The target was a HEAT repeat domain-containing protein from Novipirellula.

Target sequence: MDDARRFGELFTPELQQECALWTDREPITESEETSAFYFATGVLDELDLLQSDDNGNAVNSYIEALTKFGSYRLASERMHAAKLLADFGVNGSNTIEPLRTALDDEDHRVRVWAHFAIYKIDGGDQSQIESIRVYLNDADNEVRTEAATALGQIGPNAVCGIPELVDLIEDPHQDEFDVPIFMEALASIGADNSLARKALKRATQSDNEWIRNEASEILESMTDD

Starting nanobody sequence: QVQLQESGGGLVQAGGSLRLSCAASGNTSSIKIMGWYRQAPGKEREFVASINRDGYARYADSVKGRFTISRDNAKNTVYLQMNSLKPEDTAVYYCAVTKRYIRYFSPTDAYWGQGTQVTVSS

Co-folded model of the target and the binder:
């Protein structure tokens, strides 16, 4: 299994214990521990509620903990921390500097999402887009799908990635499950781009029925105002 | 928000079968992929199966040929038929859904159910 990383690694009792330890402070309160645990297990709605007003100090403590990448043994945890920092992090040396160290992570998925987080936090720096684009050519197909997802979330500013995304969609050796990931990114980036639209039109003629169906749906959504 | 309600877990003897169900409610109109993960005591949560809107399914190697995932788009419900159950299939099974195409569900990219216990006795 070339992509044997397990999603559920964030839900273990050991991870819950590690969340308490990697804050390098007193164990957090039950509410803060619950939010850190649900962050680690993927309950985004709990975090959104905390940010809406009720526990500003608790949210700041979790954001600070997210920056301690060395405390996370699992690459999936480090990747998710970077993703959450992109959405909730506040620009400053306490967030940007840890993200810069994550750019040298052994796991290339962590690097992709660290670049994305810096882009989102630090004023939309175009050099981060160029750095993510390099990972569209990574040897690991999961790194390629994460890079495409990150570029798609950036949107039209990531136009430089369109040629690589087209190549990925049209690669005859491509994992067919991954093709819609690349098509969705391409559509998000290139709604008004002729190369992107032409590639999606070609995908509507794929020998694979569900790729044809997904390409047709994506193109239909792109033609509506 | 999407809410998930799992059902169908329980105790079964080795070699037996169970069928899990998970109904999604709330803002369900853009759900792309539905799936099942499981977490055994002392182990990490792991991928079991996922299915897209067109019925294209993926399975963990450990369950291929024994488990079948299906979905009913009209009911926003995903099912997991588990046959030839083994004691090592004992776990809490979690339903999950995403609004984006992703290879594996992440904590931040998916909505998760509360889980249903499956226990397979030897």
């Amino acid at each position: 299994m070339d992509d044997a990383r397990r999603f559920g690694e964030l839900f273990t009792p050991e991870l819950q214990q590690e969340c308490a330890l990697w804050t390098d402070r007193e164990p957090i309160t039950e509410s803060e521990e619950t939010s850190a645990f649900y962050f680690a297990t993927g309950v985004l709605d709990e975090l959104d509620l905390l940010q809406s007003d009720d526990n500003g100090n608790a949210v700041n403590s979790y954001i600070e903990a997210l920056t301690k990448f060395g405390s996370y043994r699992l690459a999936s945890e480090r990747m998710h921390a970077a993703k959450l920092l992109a959405d909730f992090g506040v620009n400053g040396s306490n967030t940007i500097e840890p993200l810069r160290t994550a750019l040298d992570d052994e796991d290339h998925r962590v690097r992709v999402w660290a670049h994305f987080a810096i882009y989102k936090i630090d004023g939309g720096d175009q050099s981060q887009i160029e750095s993510i684009r390099v990972y569209l050519n990574d040897a690991d197909n999961e790194v390629r799908t994460e890079a495409a997802t990150a570029l798609g979330q950036i949107g039209p500013n990531a136009v430089c990635g369109i040629p690589e995304l087209v190549d990925l969609i049209e690669d005859p050796h491509q994992d067919e499950f991954d093709v819609p990931i690349f098509m969705e990114a391409l559509a998000s980036i290139g709604a008004d781009n002729s190369l992107a639209r032409k590639a999606l039109k070609r995908a509507t003629q794929s020998d694979n029925e569900w790729i044809r169906n997904e390409a047709s749906e994506i193109l239909e959504s792109m033609t509506d105002d | 928000q999407v809410q998930l309600q799992e059902s169908g877990g329980g105790l079964v003897q080795a070699g037996g079968s169970l069928r899990l169900s998970c109904a999604a409610s709330g803002n369900t109109s853009s759900i792309k992929i539905m799936g099942w993960y499981r977490q055994a005591p002392g182990k990490e949560r792991e991928f079991v199966a996922s299915i897209n809107r067109d019925g294209y399914a993926r399975y963990a190697d450990s369950v291929k040929g024994r488990f079948t995932i299906s979905r009913d788009n009209a009911k926003n419900t995903v099912y997991l038929q588990m046959n030839s159950l083994k004691p090592e299939d004992t776990a809490v099974y979690y339903c999950a859904v995403t609004k984006r195409y992703i290879r594996y569900f992440s904590p931040t990219d998916a909505y998760w159910g509360q889980g249903t216990q499956v226990t397979v006795s030897s």

All structures and binding effects described here came from computational prediction, not from laboratory measurement.

## Candidate 1: positions 101, 103 and 106

Changing the nanobody's tyrosine 101 to threonine, arginine 103 to glutamine and serine 106 to threonine sharply reduced predicted binding. In the starting design, Tyr101 of CDR3 lay against the target's Pro180 and Ile181 and hydrogen-bonded to its Glu184 and Glu214, while Arg103 formed salt bridges with target Asp175 and Asp178. Losing these side chains probably hurt, but the candidate could not be placed reliably. The starting design remained the template, the best design so far and the basis for further substitutions.

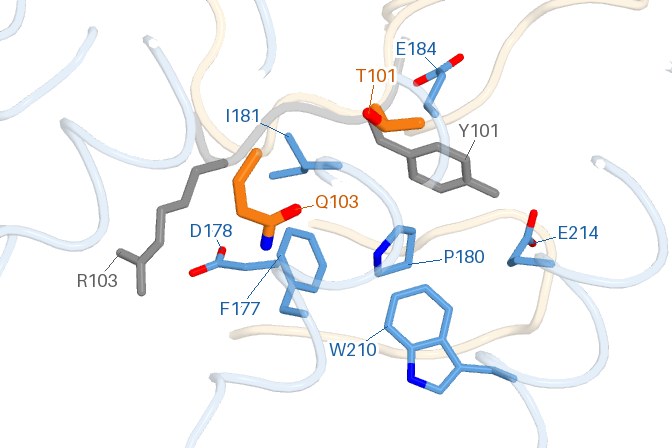
Arginine 103 to glutamine and tyrosine 101 to threonine overlaid on the template's pose, with old side chains gray, new ones orange and target residues, including Asp178 and Glu214, blue. The close-ups each come from a single predicted structure, whose polar contacts are dashed; only those that persist from model to model count as bonds in the text.

## Candidate 2: positions 101, 102 and 103

Engineered into the template, tyrosine 101 to phenylalanine, isoleucine 102 to arginine and arginine 103 to tyrosine greatly loosened predicted binding. No dependable pose emerged. Position 101 had lost its hydroxyl and position 103 its charge, and an arginine one place along apparently could not compensate.

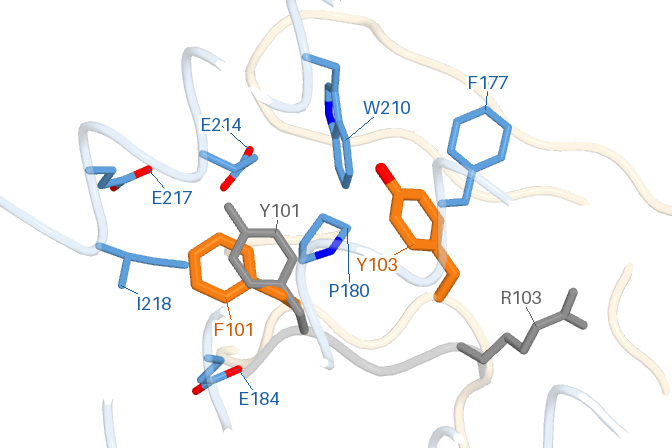
Arginine 103 to tyrosine and tyrosine 101 to phenylalanine, with target Phe177, Glu184 and Glu214.

## Candidate 3: positions 53 and 105

When arginine 53 to serine and phenylalanine 105 to tryptophan were modeled, the complex was destabilized. Arg53 in CDR2 had paired with target Glu214 and Glu217, whereas Phe105 had no consistent partner. Lost charge pairing was a plausible cause, although the new pose was uncertain and the bulkier tryptophan may have contributed.

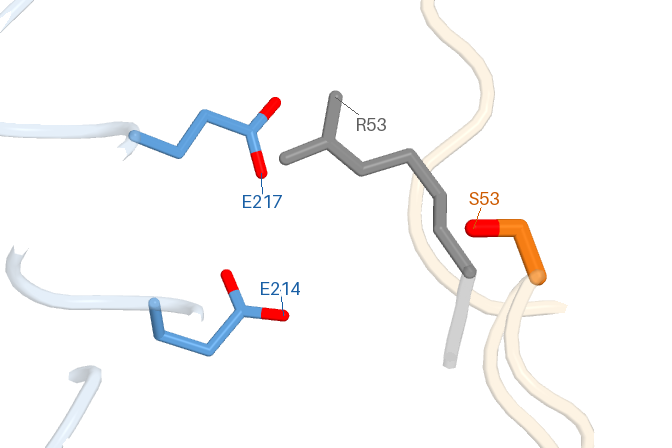
Arginine 53 to serine, with target Glu214 and Glu217.

## Candidate 4: positions 58 and 103

The predicted effect of arginine 58 to tryptophan and arginine 103 to serine was strongly detrimental. Arg58 had rested on target Phe177. The new contacts could not be established, but a short, neutral serine could not reproduce Arg103's salt bridges to the target aspartates.

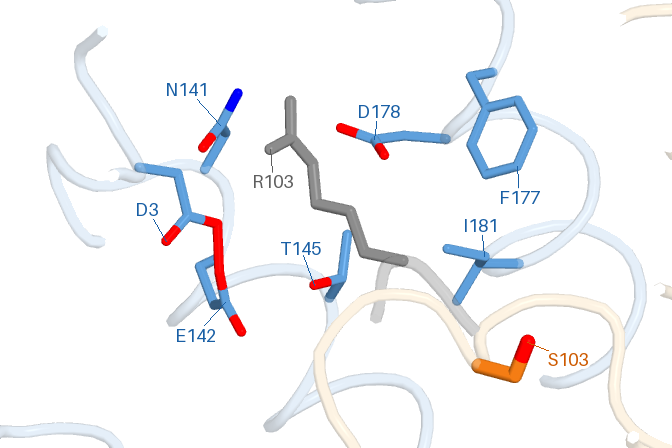
Arginine 103 to serine overlaid on the template's pose, with target Glu142, Thr145 and Asp178.

## Candidate 5: positions 52, 104 and 109

The form with asparagine 52 to aspartate, tyrosine 104 to aspartate and aspartate 109 to asparagine was predicted to perform far worse than the template. The original residues had met the target's Trp210, Glu142 and Lys83, respectively, the last through a salt bridge. Removing that pairing while adding carboxylates near an acidic surface seemed unfavorable, though no trustworthy pose was available to check this.

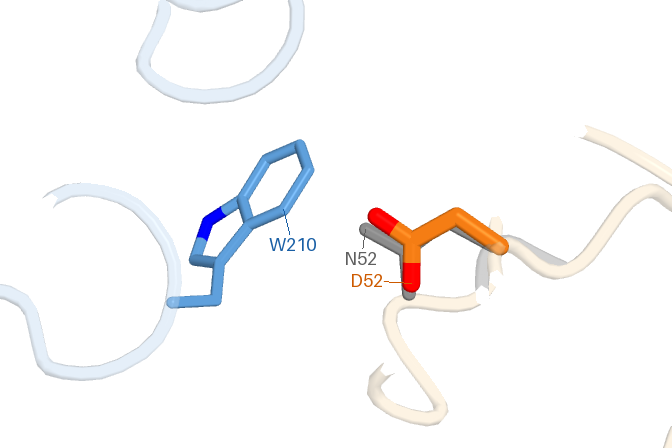
Asparagine 52 to aspartate overlaid on the template's pose, with target Trp210.

## Candidate 6: positions 56 and 102

The variant with tyrosine 56 to leucine and isoleucine 102 to leucine showed better predicted binding and became the template. Tyr56 had leaned on target Phe177 and Trp210; in a shifted pose, Leu56 met target Glu176 and Phe177. Position 102 only grazed the target before and after. These contacts did not clearly explain the gain.

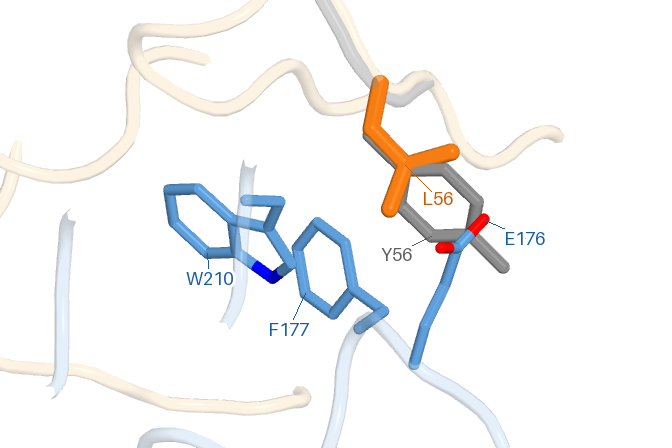
Tyrosine 56 to leucine, with the earlier binder overlaid on the new pose beside target Glu176, Phe177 and Trp210.

## Candidate 7: position 52

Changing asparagine 52 to tyrosine boosted predicted binding. Asn52 had contacted target Trp210. The tyrosine kept that contact, reached target Phe177 and Pro180, and hydrogen-bonded to the Phe177 backbone. A broad ring with a polar tip appeared to suit this patch, outweighing the loss of Ile33's contact with target Phe177 and Arg53's bridge to target Glu214 as the binder moved. Tyr52 was carried forward.

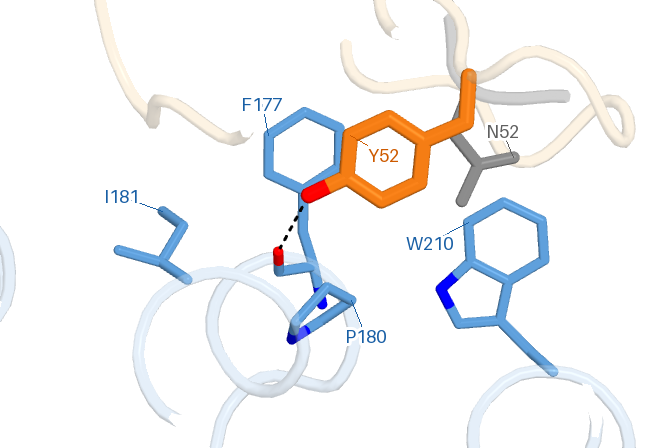
Asparagine 52 to tyrosine, with target Phe177, Pro180 and Trp210.

## Candidate 8: positions 56, 101 and 102

Built into the template, leucine 56 to phenylalanine, tyrosine 101 to arginine and leucine 102 to asparagine loosened predicted binding. Positions 56 and 102 kept their partners, and Arg101 even formed salt bridges with target Glu184, Glu214 and Glu217, so the contacts offered no clear explanation. Charged groups pay a price for shedding water, which may have offset the new pairings.

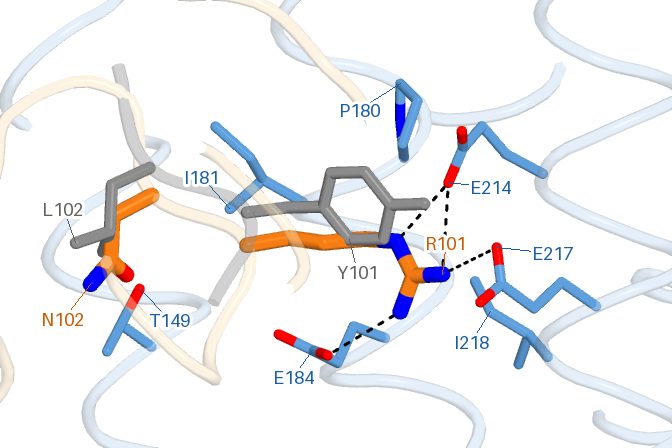
Tyrosine 101 to arginine and leucine 102 to asparagine, with target Thr149, Glu184, Glu214 and Glu217.

## Candidate 9: positions 33, 54 and 106

When isoleucine 33 to leucine, aspartate 54 to leucine and serine 106 to histidine were modeled, the complex was greatly stabilized. Asp54 had held a negative charge near target Glu214 and Glu217. Leu54 instead nestled against both and neighboring Asn213, presumably relieving repulsion. Where Ser106 had only brushed target His80 and Lys83, His106 packed against them and hydrogen-bonded to target Lys83 and Glu146.

Leu33 made little contact, but the pose adjusted so that the binder's Lys32, Arg100 and Arg103 engaged target Glu184, Gln153 and Thr145, respectively. No substitution could be credited alone, and all three entered the template.

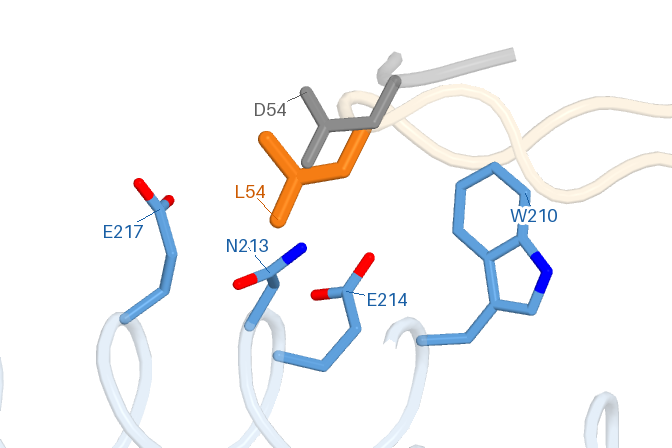
Aspartate 54 to leucine, with target Asn213, Glu214 and Glu217.

## Candidate 10: positions 52 and 101

The computed effect of tyrosine 52 to phenylalanine and tyrosine 101 to valine was severely detrimental. Phe52 could not hydrogen-bond to the target's Phe177 backbone, and the shorter Val101 no longer reached target Glu214 or Ile218. The binder's Arg103 also lost packing, suggesting that the disturbance spread beyond the substituted sites.

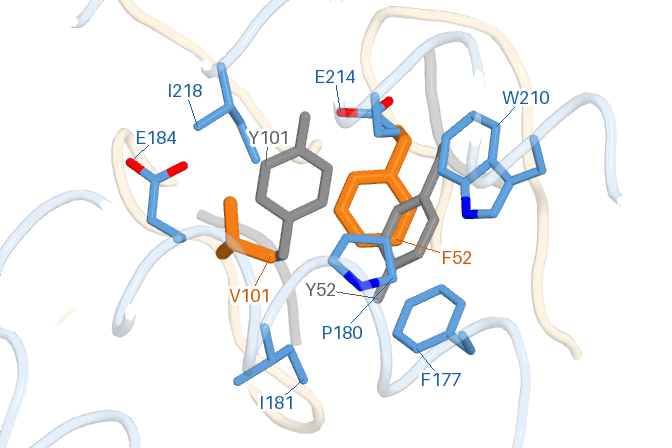
Tyrosine 101 to valine and tyrosine 52 to phenylalanine, with target Phe177, Glu214 and Ile218.

## Candidate 11: positions 54, 101 and 102

The form with leucine 54 to serine, tyrosine 101 to threonine and leucine 102 to asparagine performed far worse than the template in the predictions. Ser54 gained a hydrogen bond to target Glu214 but left target Asn213 and Glu217, while Asn102 stayed peripheral. Thr101, like valine, fell short of target Glu214 and Ile218, again suggesting that this position needed reach.

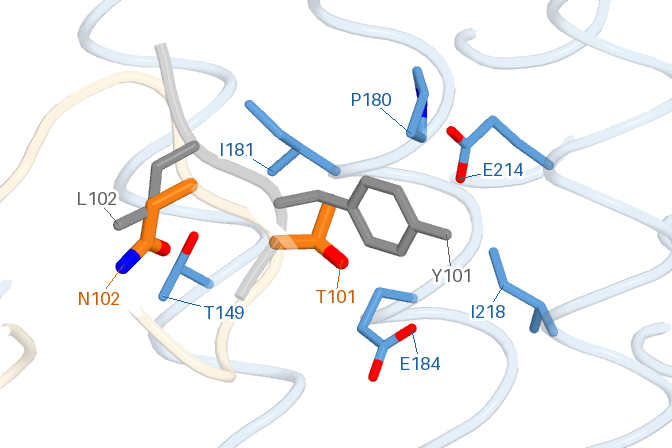
Tyrosine 101 to threonine and leucine 102 to asparagine, with target Thr149, Glu214 and Ile218.

## Candidate 12: position 52

The tyrosine 52 to phenylalanine variant showed poorer predicted binding. Its ring still sat on target Phe177 and Pro180, but the backbone hydrogen bond was gone. As the pose shifted, Leu54 parted from target Glu217 and His106 from target His80. This single substitution isolated the hydroxyl's value and implied that Val101 had added to the larger loss in candidate 10.

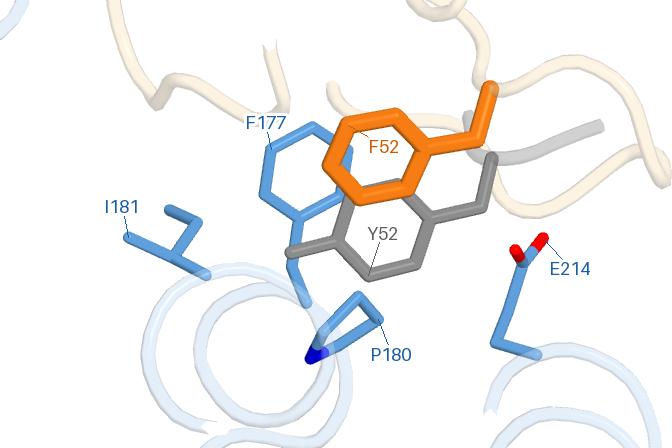
Tyrosine 52 to phenylalanine, with target Phe177 and Pro180.

## Candidate 13: positions 100, 104 and 107

Changing arginine 100 to lysine, tyrosine 104 to leucine and proline 107 to glycine reduced predicted binding. Leu104 still met target Glu142, but position 100 now only skimmed target Gln153, as did position 107 at target His80. His106 also lost its hydrogen bond to target Glu146. Replacing rigid proline with flexible glycine may have slackened the loop.

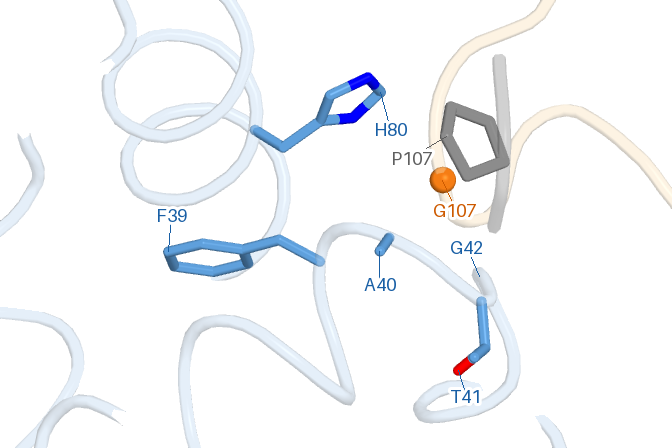
Proline 107 to glycine, with target Thr41 and His80.

## Candidate 14: positions 52, 53 and 54

Introduced into the template, tyrosine 52 to asparagine, arginine 53 to aspartate and leucine 54 to aspartate drastically loosened predicted binding. Position 52 exchanged its hold on target Phe177 and Pro180 for target Trp210, and Arg53's salt bridge to target Glu217 disappeared. Both new aspartates lay near target Glu214, making repulsion a likely contributor.

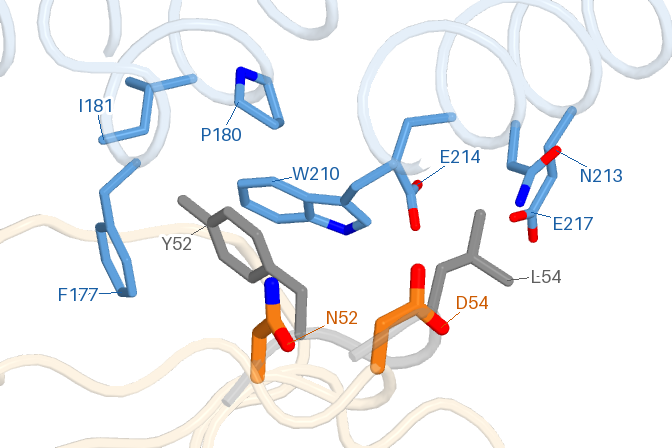
Leucine 54 to aspartate and tyrosine 52 to asparagine, with target Phe177, Trp210, Glu214 and Glu217.

## What the predictions favored

Candidate 9 was the best design overall, with far better predicted binding than the start. It had accumulated Leu33, Tyr52, Leu54, Leu56, Leu102 and His106.

Final sequence: QVQLQESGGGLVQAGGSLRLSCAASGNTSSIKLMGWYRQAPGKEREFVASIYRLGLARYADSVKGRFTISRDNAKNTVYLQMNSLKPEDTAVYYCAVTKRYLRYFHPTDAYWGQGTQVTVSS

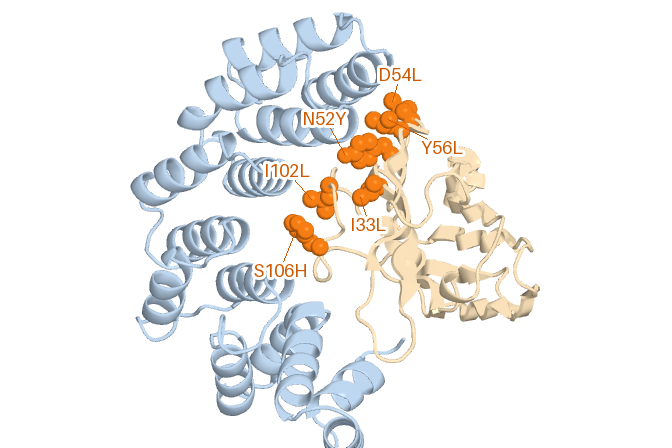
The final complex, with the target pale blue, the binder pale orange and side chains that differ from the start as orange spheres.

The predictions favored tyrosines at binder positions 52 and 101, which combined packing around the target's Phe177, Pro180 and Ile181 with hydrogen bonds. The best design met acidic target residues with Lys32, Arg53, Arg103 and an uncharged Leu54, and rested Leu56 and Arg58 on target Phe177. Around target His80 and Lys83, it offered a hydrogen-bonding His106, a rigid Pro107 and an acidic Asp109.

Only position 52 was varied alone, so the other preferences were inferred from contacts and combined substitutions. Within that limit, the predictions argued against removing the hydroxyl at binder position 52, placing acidic side chains at 52 through 54, shortening Tyr101 or trading it for arginine, and giving up the positive charge at 53 or 103.